Q: The target is a DUF2470 domain-containing protein from seed plants: MKWIWKLLKRSKVDPLAFLSAKLIDGINRSESRRRALVLFCFIYLNADARDAFMLSVDSKGFDVLAKVPSSRSKDGISEYVWKQFRFPFKEEARDVETFCHQLVKMEEEAVKKVSGHSGLT

The starting nanobody is: QVQLQESGGGLVQAGGSLRLSCAASGSTFNILAMGWYRQAPGKEREFVAGINILGSTKYADSVKGRFTISRDNAKNTVYLQMNSLKPEDTAVYYCAVGALFGALVGLGYGEIYDYWGQGTQVTVSS

Predicted complex (target, then binder):
Amino acid sequence: MKWIWKLLKRSKVDPLAFLSAKLIDGINRSESRRRALVLFCFIYLNADARDAFMLSVDSKGFDVLAKVPSSRSKDGISEYVWKQFRFPFKEEARDVETFCHQLVKMEEEAVKKVSGHSGLT
Amino acid sequence: QVQLQESGGGLVQAGGSLRLSCAASGSTFNILAMGWYRQAPGKEREFVAGINILGSTKYADSVKGRFTISRDNAKNTVYLQMNSLKPEDTAVYYCAVGALFGALVGLGYGEIYDYWGQGTQVTVSS
Repeated sequence: MKWIWKLLKRSKVDPLAFLSAKLIDGINRSESRRRALVLFCFIYLNADARDAFMLSVDSKGFDVLAKVPSSRSKDGISEYVWKQFRFPFKEEARDVETFCHQLVKMEEEAVKKVSGHSGLT
Repeated sequence: QVQLQESGGGLVQAGGSLRLSCAASGSTFNILAMGWYRQAPGKEREFVAGINILGSTKYADSVKGRFTISRDNAKNTVYLQMNSLKPEDTAVYYCAVGALFGALVGLGYGEIYDYWGQGTQVTVSS
């Protein structure tokens, strides 16, 4: 089966592996960067996250661990749970430059969408 | 890892203009956020202007309309054009750059800037 062989070939060393821990730490220690992750949850996933941390990074995107409401509308109980969400890139990020460029693009798009709702940029 | 070279400071009369420059070298990454801070004697360092890699900007209210931040991505250089200078603009001006996120909501937050210059004196005489 060709699909298994293709999957195994794509499991090669990810070009961001050497930077993921340092990048993740730098993002998670910053309140403003964590708020950007919260904004991503709101804009791209329609998720009302109260807090968010970057969990993992690879060339195809990143994962966020976010504190979101559980199914409170049914039971009338307001509870929060930690869920993992995947944010894919439009194009594979082959290096740190491309990865960071895509994050900045996502942030600017998300900010524009929030500002557009208020009628001011 | 990153070295910042500031230039363009000096003495100028009120109403005059100066252009500050700051070149970032020694990094294999693009610099995602670049900005200017200033500190007058006896005061806290304050945000002046910031710009991200896509060209989006943020200014302190005290300098809006008078100062313009810009960047040259090919040279990793940030500029601050300062017009209509006032004596209260007298300060040491610091260049700052961030190599991680260049978040618009965070351009005024010092925590996004990983590297700081040594500062250049701007003195505006009355």

A: All structures and binding outcomes here are predictions, with no experiments behind them.

Q: Numbering each chain sequentially, binder I112 in CDR3 rests against target R33 and hydrogen-bonds to it through the backbone. Is I112→W beneficial, detrimental or neutral?

A: Detrimental, by prediction. No reliable binding pose emerges, perhaps because tryptophan is too bulky here.

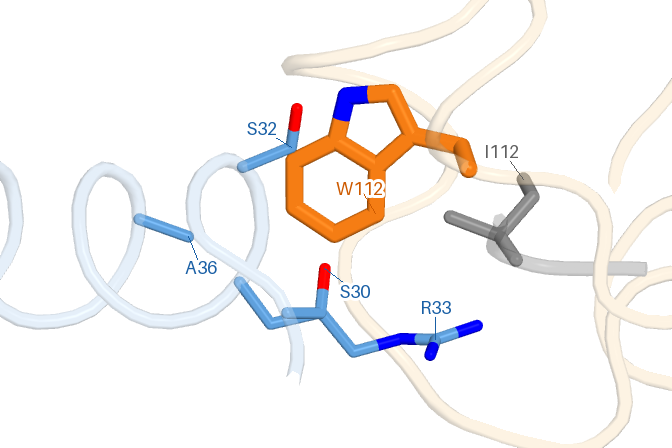
I112→W near target S30, S32 and R33, with the old side chain gray, the new one orange and target residues blue. Throughout, dashed lines are the polar contacts of just the one model drawn; some don't hold up in repeat predictions, and the text doesn't count them.

Q: Binder N52 in CDR2 hydrogen-bonds to target E108. Does N52→R/I112→W make the nanobody bind better?

A: No, it is predicted to bind worse, and its placement is uncertain. Arginine fails to rescue the tryptophan mutant, though its own effect is not isolated.

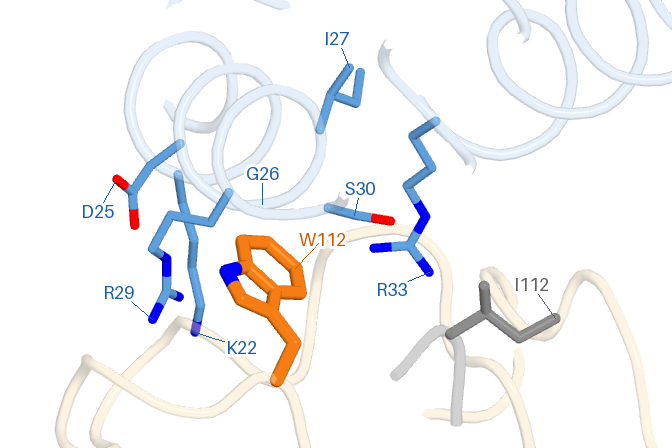
I112→W overlaid on the earlier pose, near target I27, S30 and R33.

Q: Binder G102 in CDR3 grazes target E107. Does G102→D retain less affinity than the starting design?

A: Yes, it is expected to retain less, with no convincing pose. Aspartate may crowd the site or repel the glutamate.

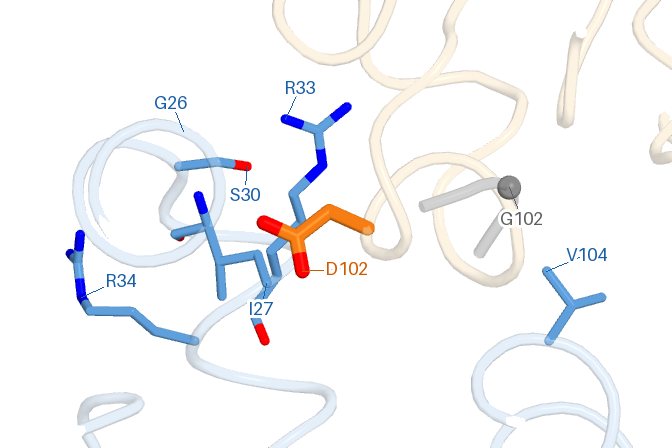
G102→D overlaid on the earlier pose, near target S30, R33 and R34.

Q: Binder I53 in CDR2 has no steady contact, while L100 in CDR3 leans on target R33. Does I53→P/L100→S help or harm?

A: It harms predicted binding, so the starting design stays. The pose is unresolved. Proline could distort CDR2, or serine could sacrifice useful packing.

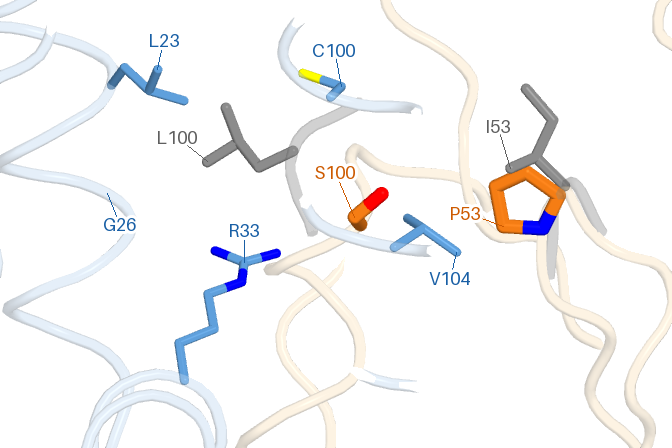
I53→P/L100→S overlaid on the earlier pose, near target R33, C100 and V104.

Q: Binder G110 in CDR3 has no lasting target contact. Is G110→S a gain-of-affinity mutation?

A: Yes, predicted affinity improves, making this the best design so far. Serine makes no steady contact either, but the pose shifts: binder L54 now meets target V111 and K112, and binder Y109 meets target E31. Replacing flexible glycine may favor a better loop shape.

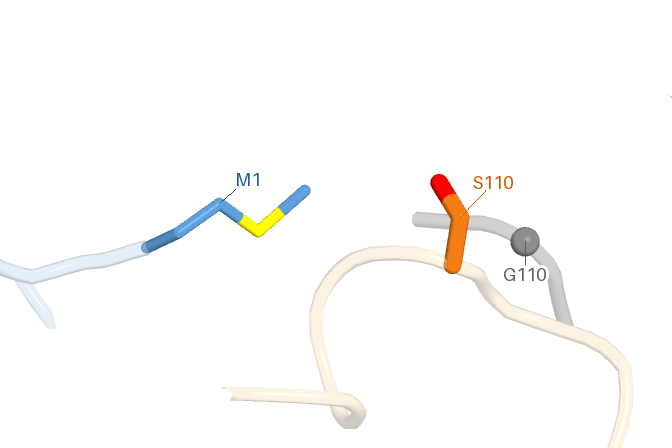
G110→S with target M1.

Q: Binder L100 now lies against target I4, and binder E111 in CDR3 hydrogen-bonds to target S30 and the S32 backbone. Would I regret ordering L100→Q/E111→D?

A: No, modelled binding improves, and both are kept. Q100 only brushes target R33, V104 and E107. D111 hydrogen-bonds to target S30 and S32 and the backbones of E31 and S32. The shorter carboxylate may suit this helix start, where backbone NH groups are typically free, but neither mutation can take sole credit.

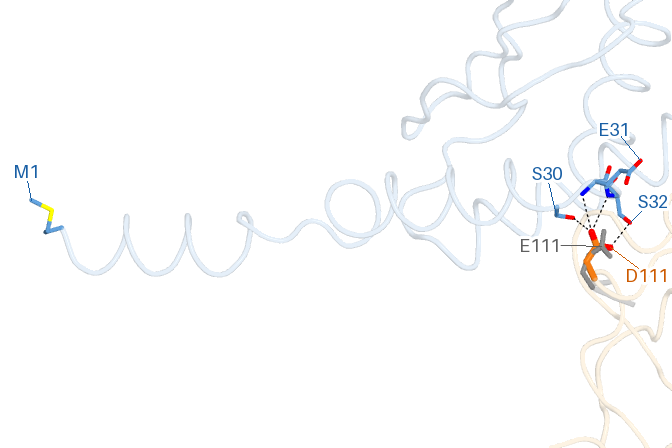
E111→D beside target S30, E31 and S32.

Q: Binder I112 now just grazes target S32. Which label fits I112→T: beneficial, detrimental or neutral?

A: Beneficial in the prediction, and it carries forward. Threonine also just grazes S32. Binder Y109 gains packing against target S32, while binder V105 loses packing against target E107. A smaller, polar residue may suit this edge.

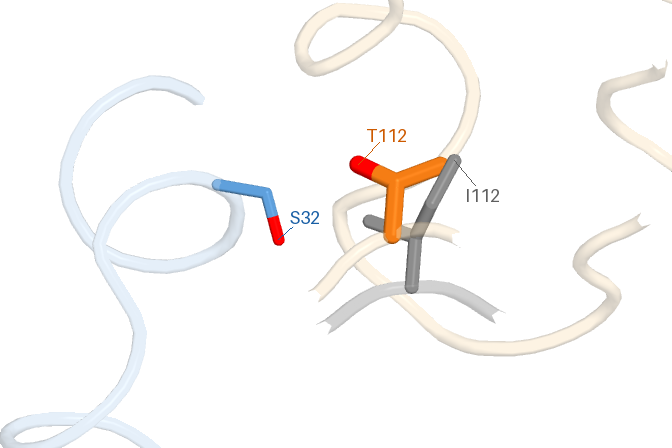
I112→T beside target S32.

Q: Binder S56 in CDR2 lightly contacts target V111 and S115. Does S56→G improve binding?

A: Yes, predicted binding goes up, giving a new best design so far. Glycine has no steady target contact, so the contacts do not explain the gain.

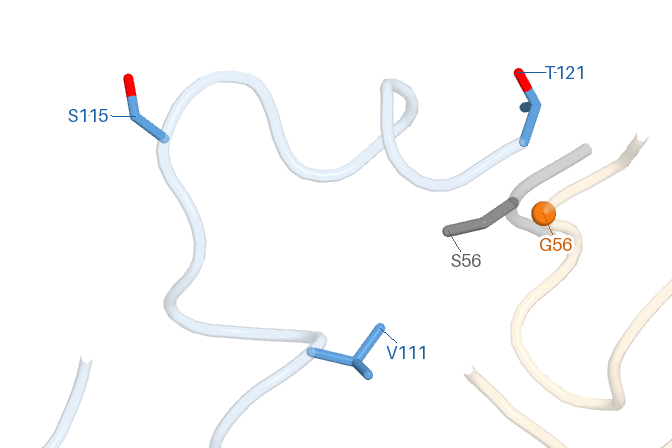
S56→G near target V111, S115 and T121.

Q: Binder Y109 in CDR3 lies across target E31, S32 and R35. Does Y109→W retain less affinity than the best design so far?

A: Yes, far less by prediction, and no dependable pose remains. The larger indole ring may not fit this patch.

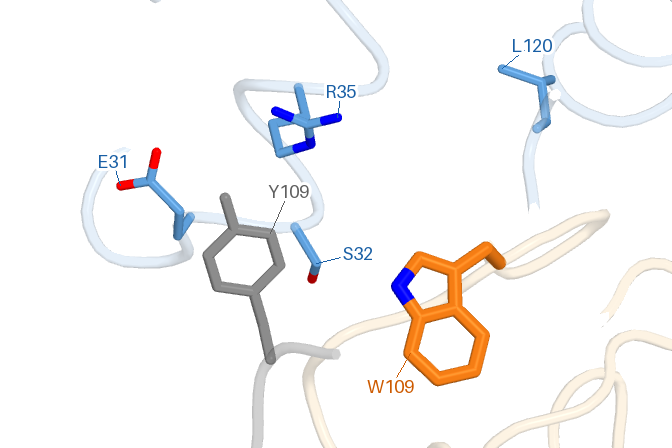
Y109→W overlaid on the earlier pose, near target E31, S32 and R35.

Q: The backbone of binder G102 now hydrogen-bonds to target E107. Plainly, does G102→E help or harm?

A: It greatly harms modelled binding and leaves the placement uncertain. As with aspartate, there may be no room for a side chain.

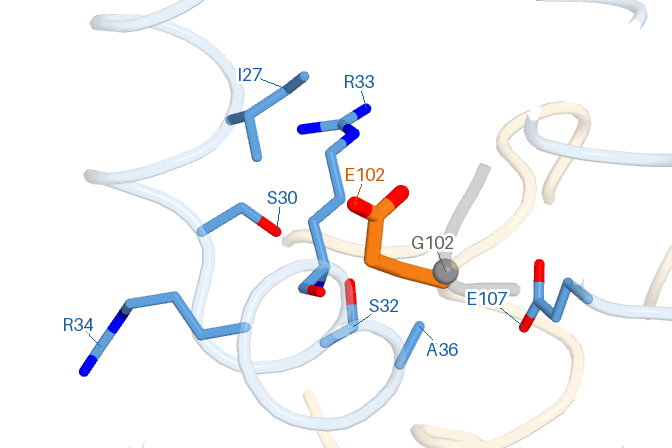
G102→E overlaid on the earlier pose, near target R33, A36 and E107.

Q: Binder G56 lacks steady contacts, and G106 in CDR3 skims target S32. Does G56→I/G106→L gain affinity?

A: No, predicted affinity falls sharply, with no trustworthy pose. Either bulky replacement could crowd the interface or disrupt a turn that needs glycine.

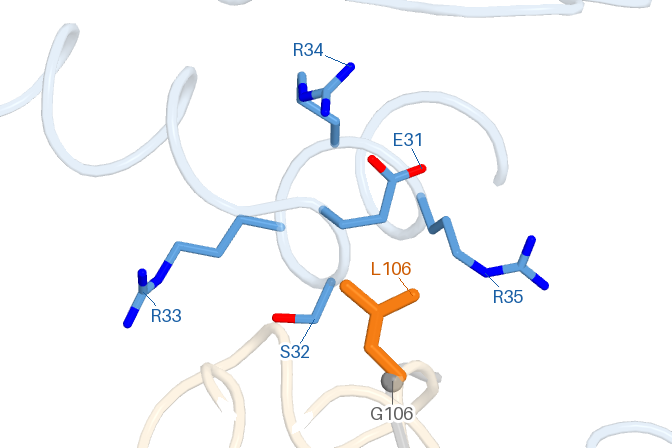
G106→L overlaid on the earlier pose, near target E31, S32 and R35.

Q: Binder L54 in CDR2 sits against target V111 and K112, and binder G106 still skims target S32. Would I regret ordering L54→I/G106→S?

A: Probably; computed binding is much worse, and the pose is unclear. Both mutants that replace G106 fare badly, hinting that glycine matters there, but isoleucine's different branching could also be responsible.

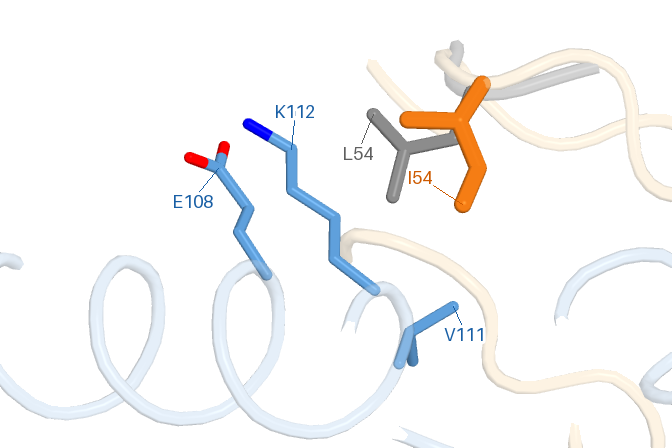
L54→I overlaid on the earlier pose, near target E108, V111 and K112.

Q: Binder F101 in CDR3 nestles among target R33, A36, L37, F40, L103 and E107, with a backbone hydrogen bond to R33. Is F101→Y beneficial, detrimental or neutral?

A: Strongly detrimental, as modelled. The pose shifts, and tyrosine keeps no steady target contact. This largely hydrophobic pocket probably cannot accommodate the added hydroxyl, which needs space and a hydrogen-bond partner.

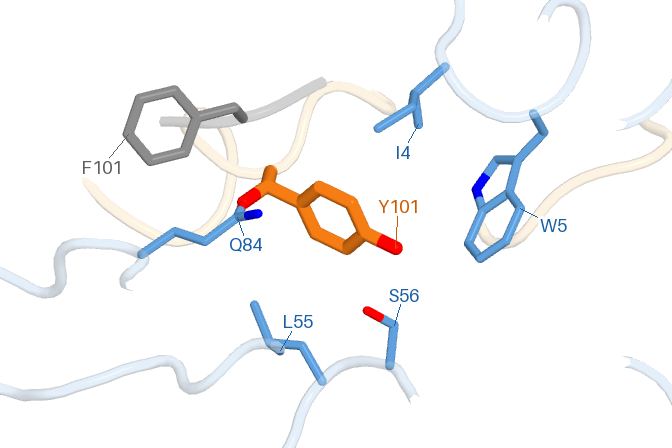
F101→Y with the old binder overlaid on the new pose, near target I4, W5 and L55.

Q: Returning to binder G102 and its backbone bond to target E107, does G102→R bind better?

A: No, it is predicted to bind far worse, without a credible pose. Since both charges fare badly, size or backbone geometry is a likelier cause than charge.

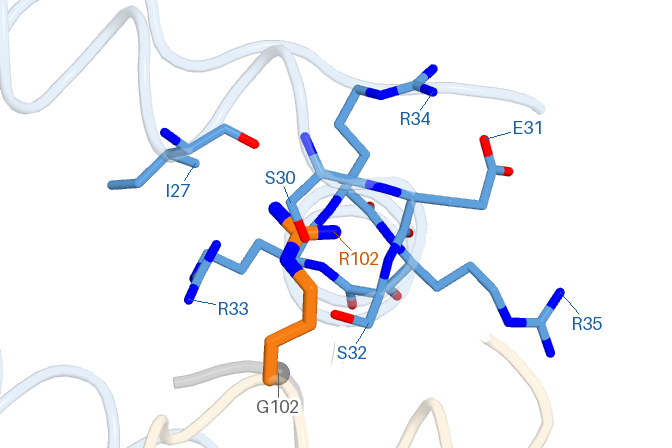
G102→R overlaid on the earlier pose, near target S30, S32 and R33.

Q: G56→P/G102→L replaces the binder glycine lacking steady contacts in CDR2 and the one bonded to target E107. Does it retain less affinity?

A: Yes, its expected affinity is far lower, and it finds no clear placement. That fits a need for glycine at 102, although proline may contribute.

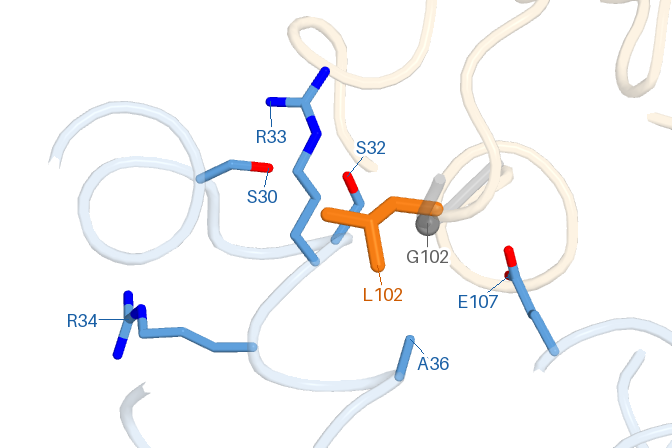
G102→L overlaid on the earlier pose, near target R33, A36 and E107.

Q: Binder L54 contacts target V111 and K112, while binder T112 grazes target S32. Does L54→Y/T112→D help or harm?

A: It harms predicted binding severely. In a different pose, Y54 meets target V96 and E97, while D112 hydrogen-bonds to target S30 and S32 and forms a salt bridge with R33. These contacts apparently cannot make up for the lost arrangement, and either mutation could be the cause.

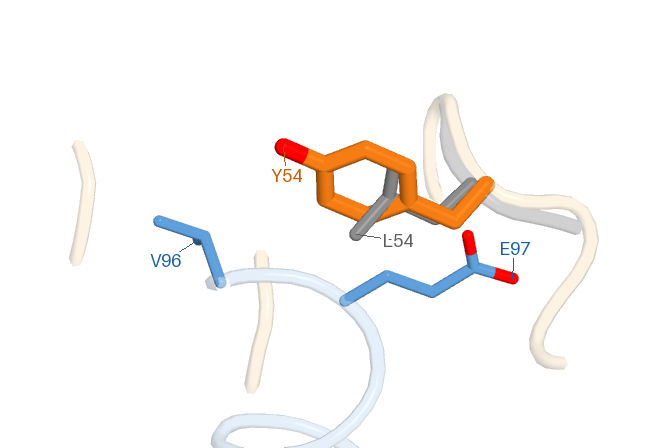
L54→Y with the old binder overlaid on the new pose, near target V96 and E97.

Q: Binder Y109 covers target E31, S32 and R35. Is Y109→L a gain-of-affinity mutation?

A: No, predicted affinity is about the same, so tyrosine stays. Leucine covers the same residues, though binder D111 loses its hydrogen bond to target S30. The patch seems not to require an aromatic ring.

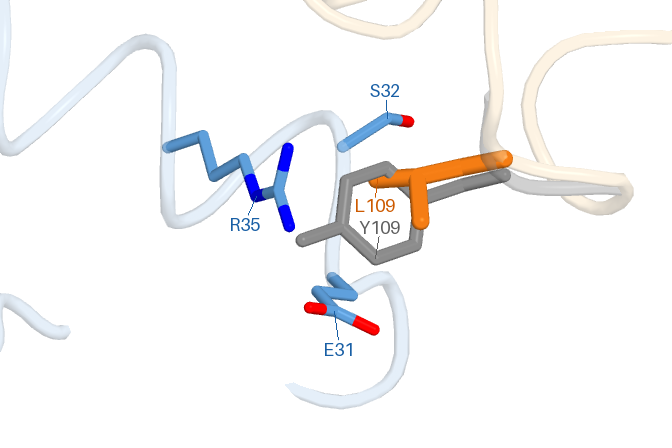
Y109→L beside target E31, S32 and R35.

Q: Which design is best overall?

A: The one carrying S56→G/L100→Q/G110→S/E111→D/I112→T. It is predicted to bind far better than the start, with a confidently modelled interface: QVQLQESGGGLVQAGGSLRLSCAASGSTFNILAMGWYRQAPGKEREFVAGINILGGTKYADSVKGRFTISRDNAKNTVYLQMNSLKPEDTAVYYCAVGAQFGALVGLGYSDTYDYWGQGTQVTVSS

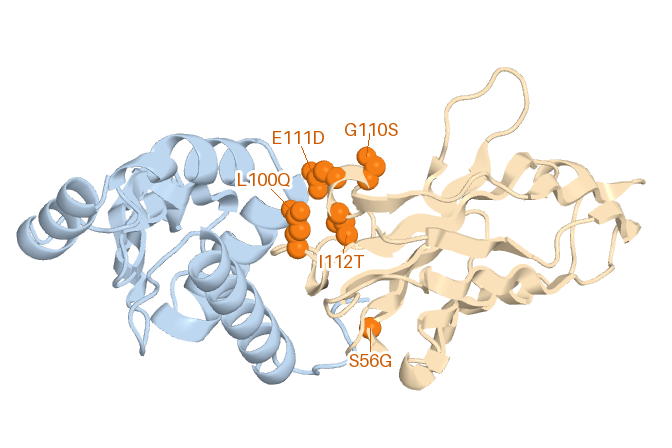
The final complex, with the target pale blue, the binder pale orange and side chains that differ from the start as orange spheres.

Q: What does this target want from a binder?

A: The predictions favor an interface led by CDR3, with binder F101 in the hydrophobic pocket around target A36, L37, F40 and L103. Glycine is preferred at binder position 102, and the backbones of binder G102, L104 and V105 hydrogen-bond to target E107.

Aliphatic side chains cover the helices: binder L32 on target V104, binder L54 and L104 around target V111, and binder V105 on target R35 and A36. At the polar edge, binder D111 bonds to target S30 through S32, and binder Q100 bonds to target R33 in the final model. The predictions also favor tyrosine or leucine at binder position 109, serine at 110, threonine at 112 and glycine at 56.

They disfavor tyrosine at binder position 101, added side chains at 102 and tryptophan at 109 or 112. Replacing binder L54 or G106 also looks risky, though that evidence comes only from paired mutations.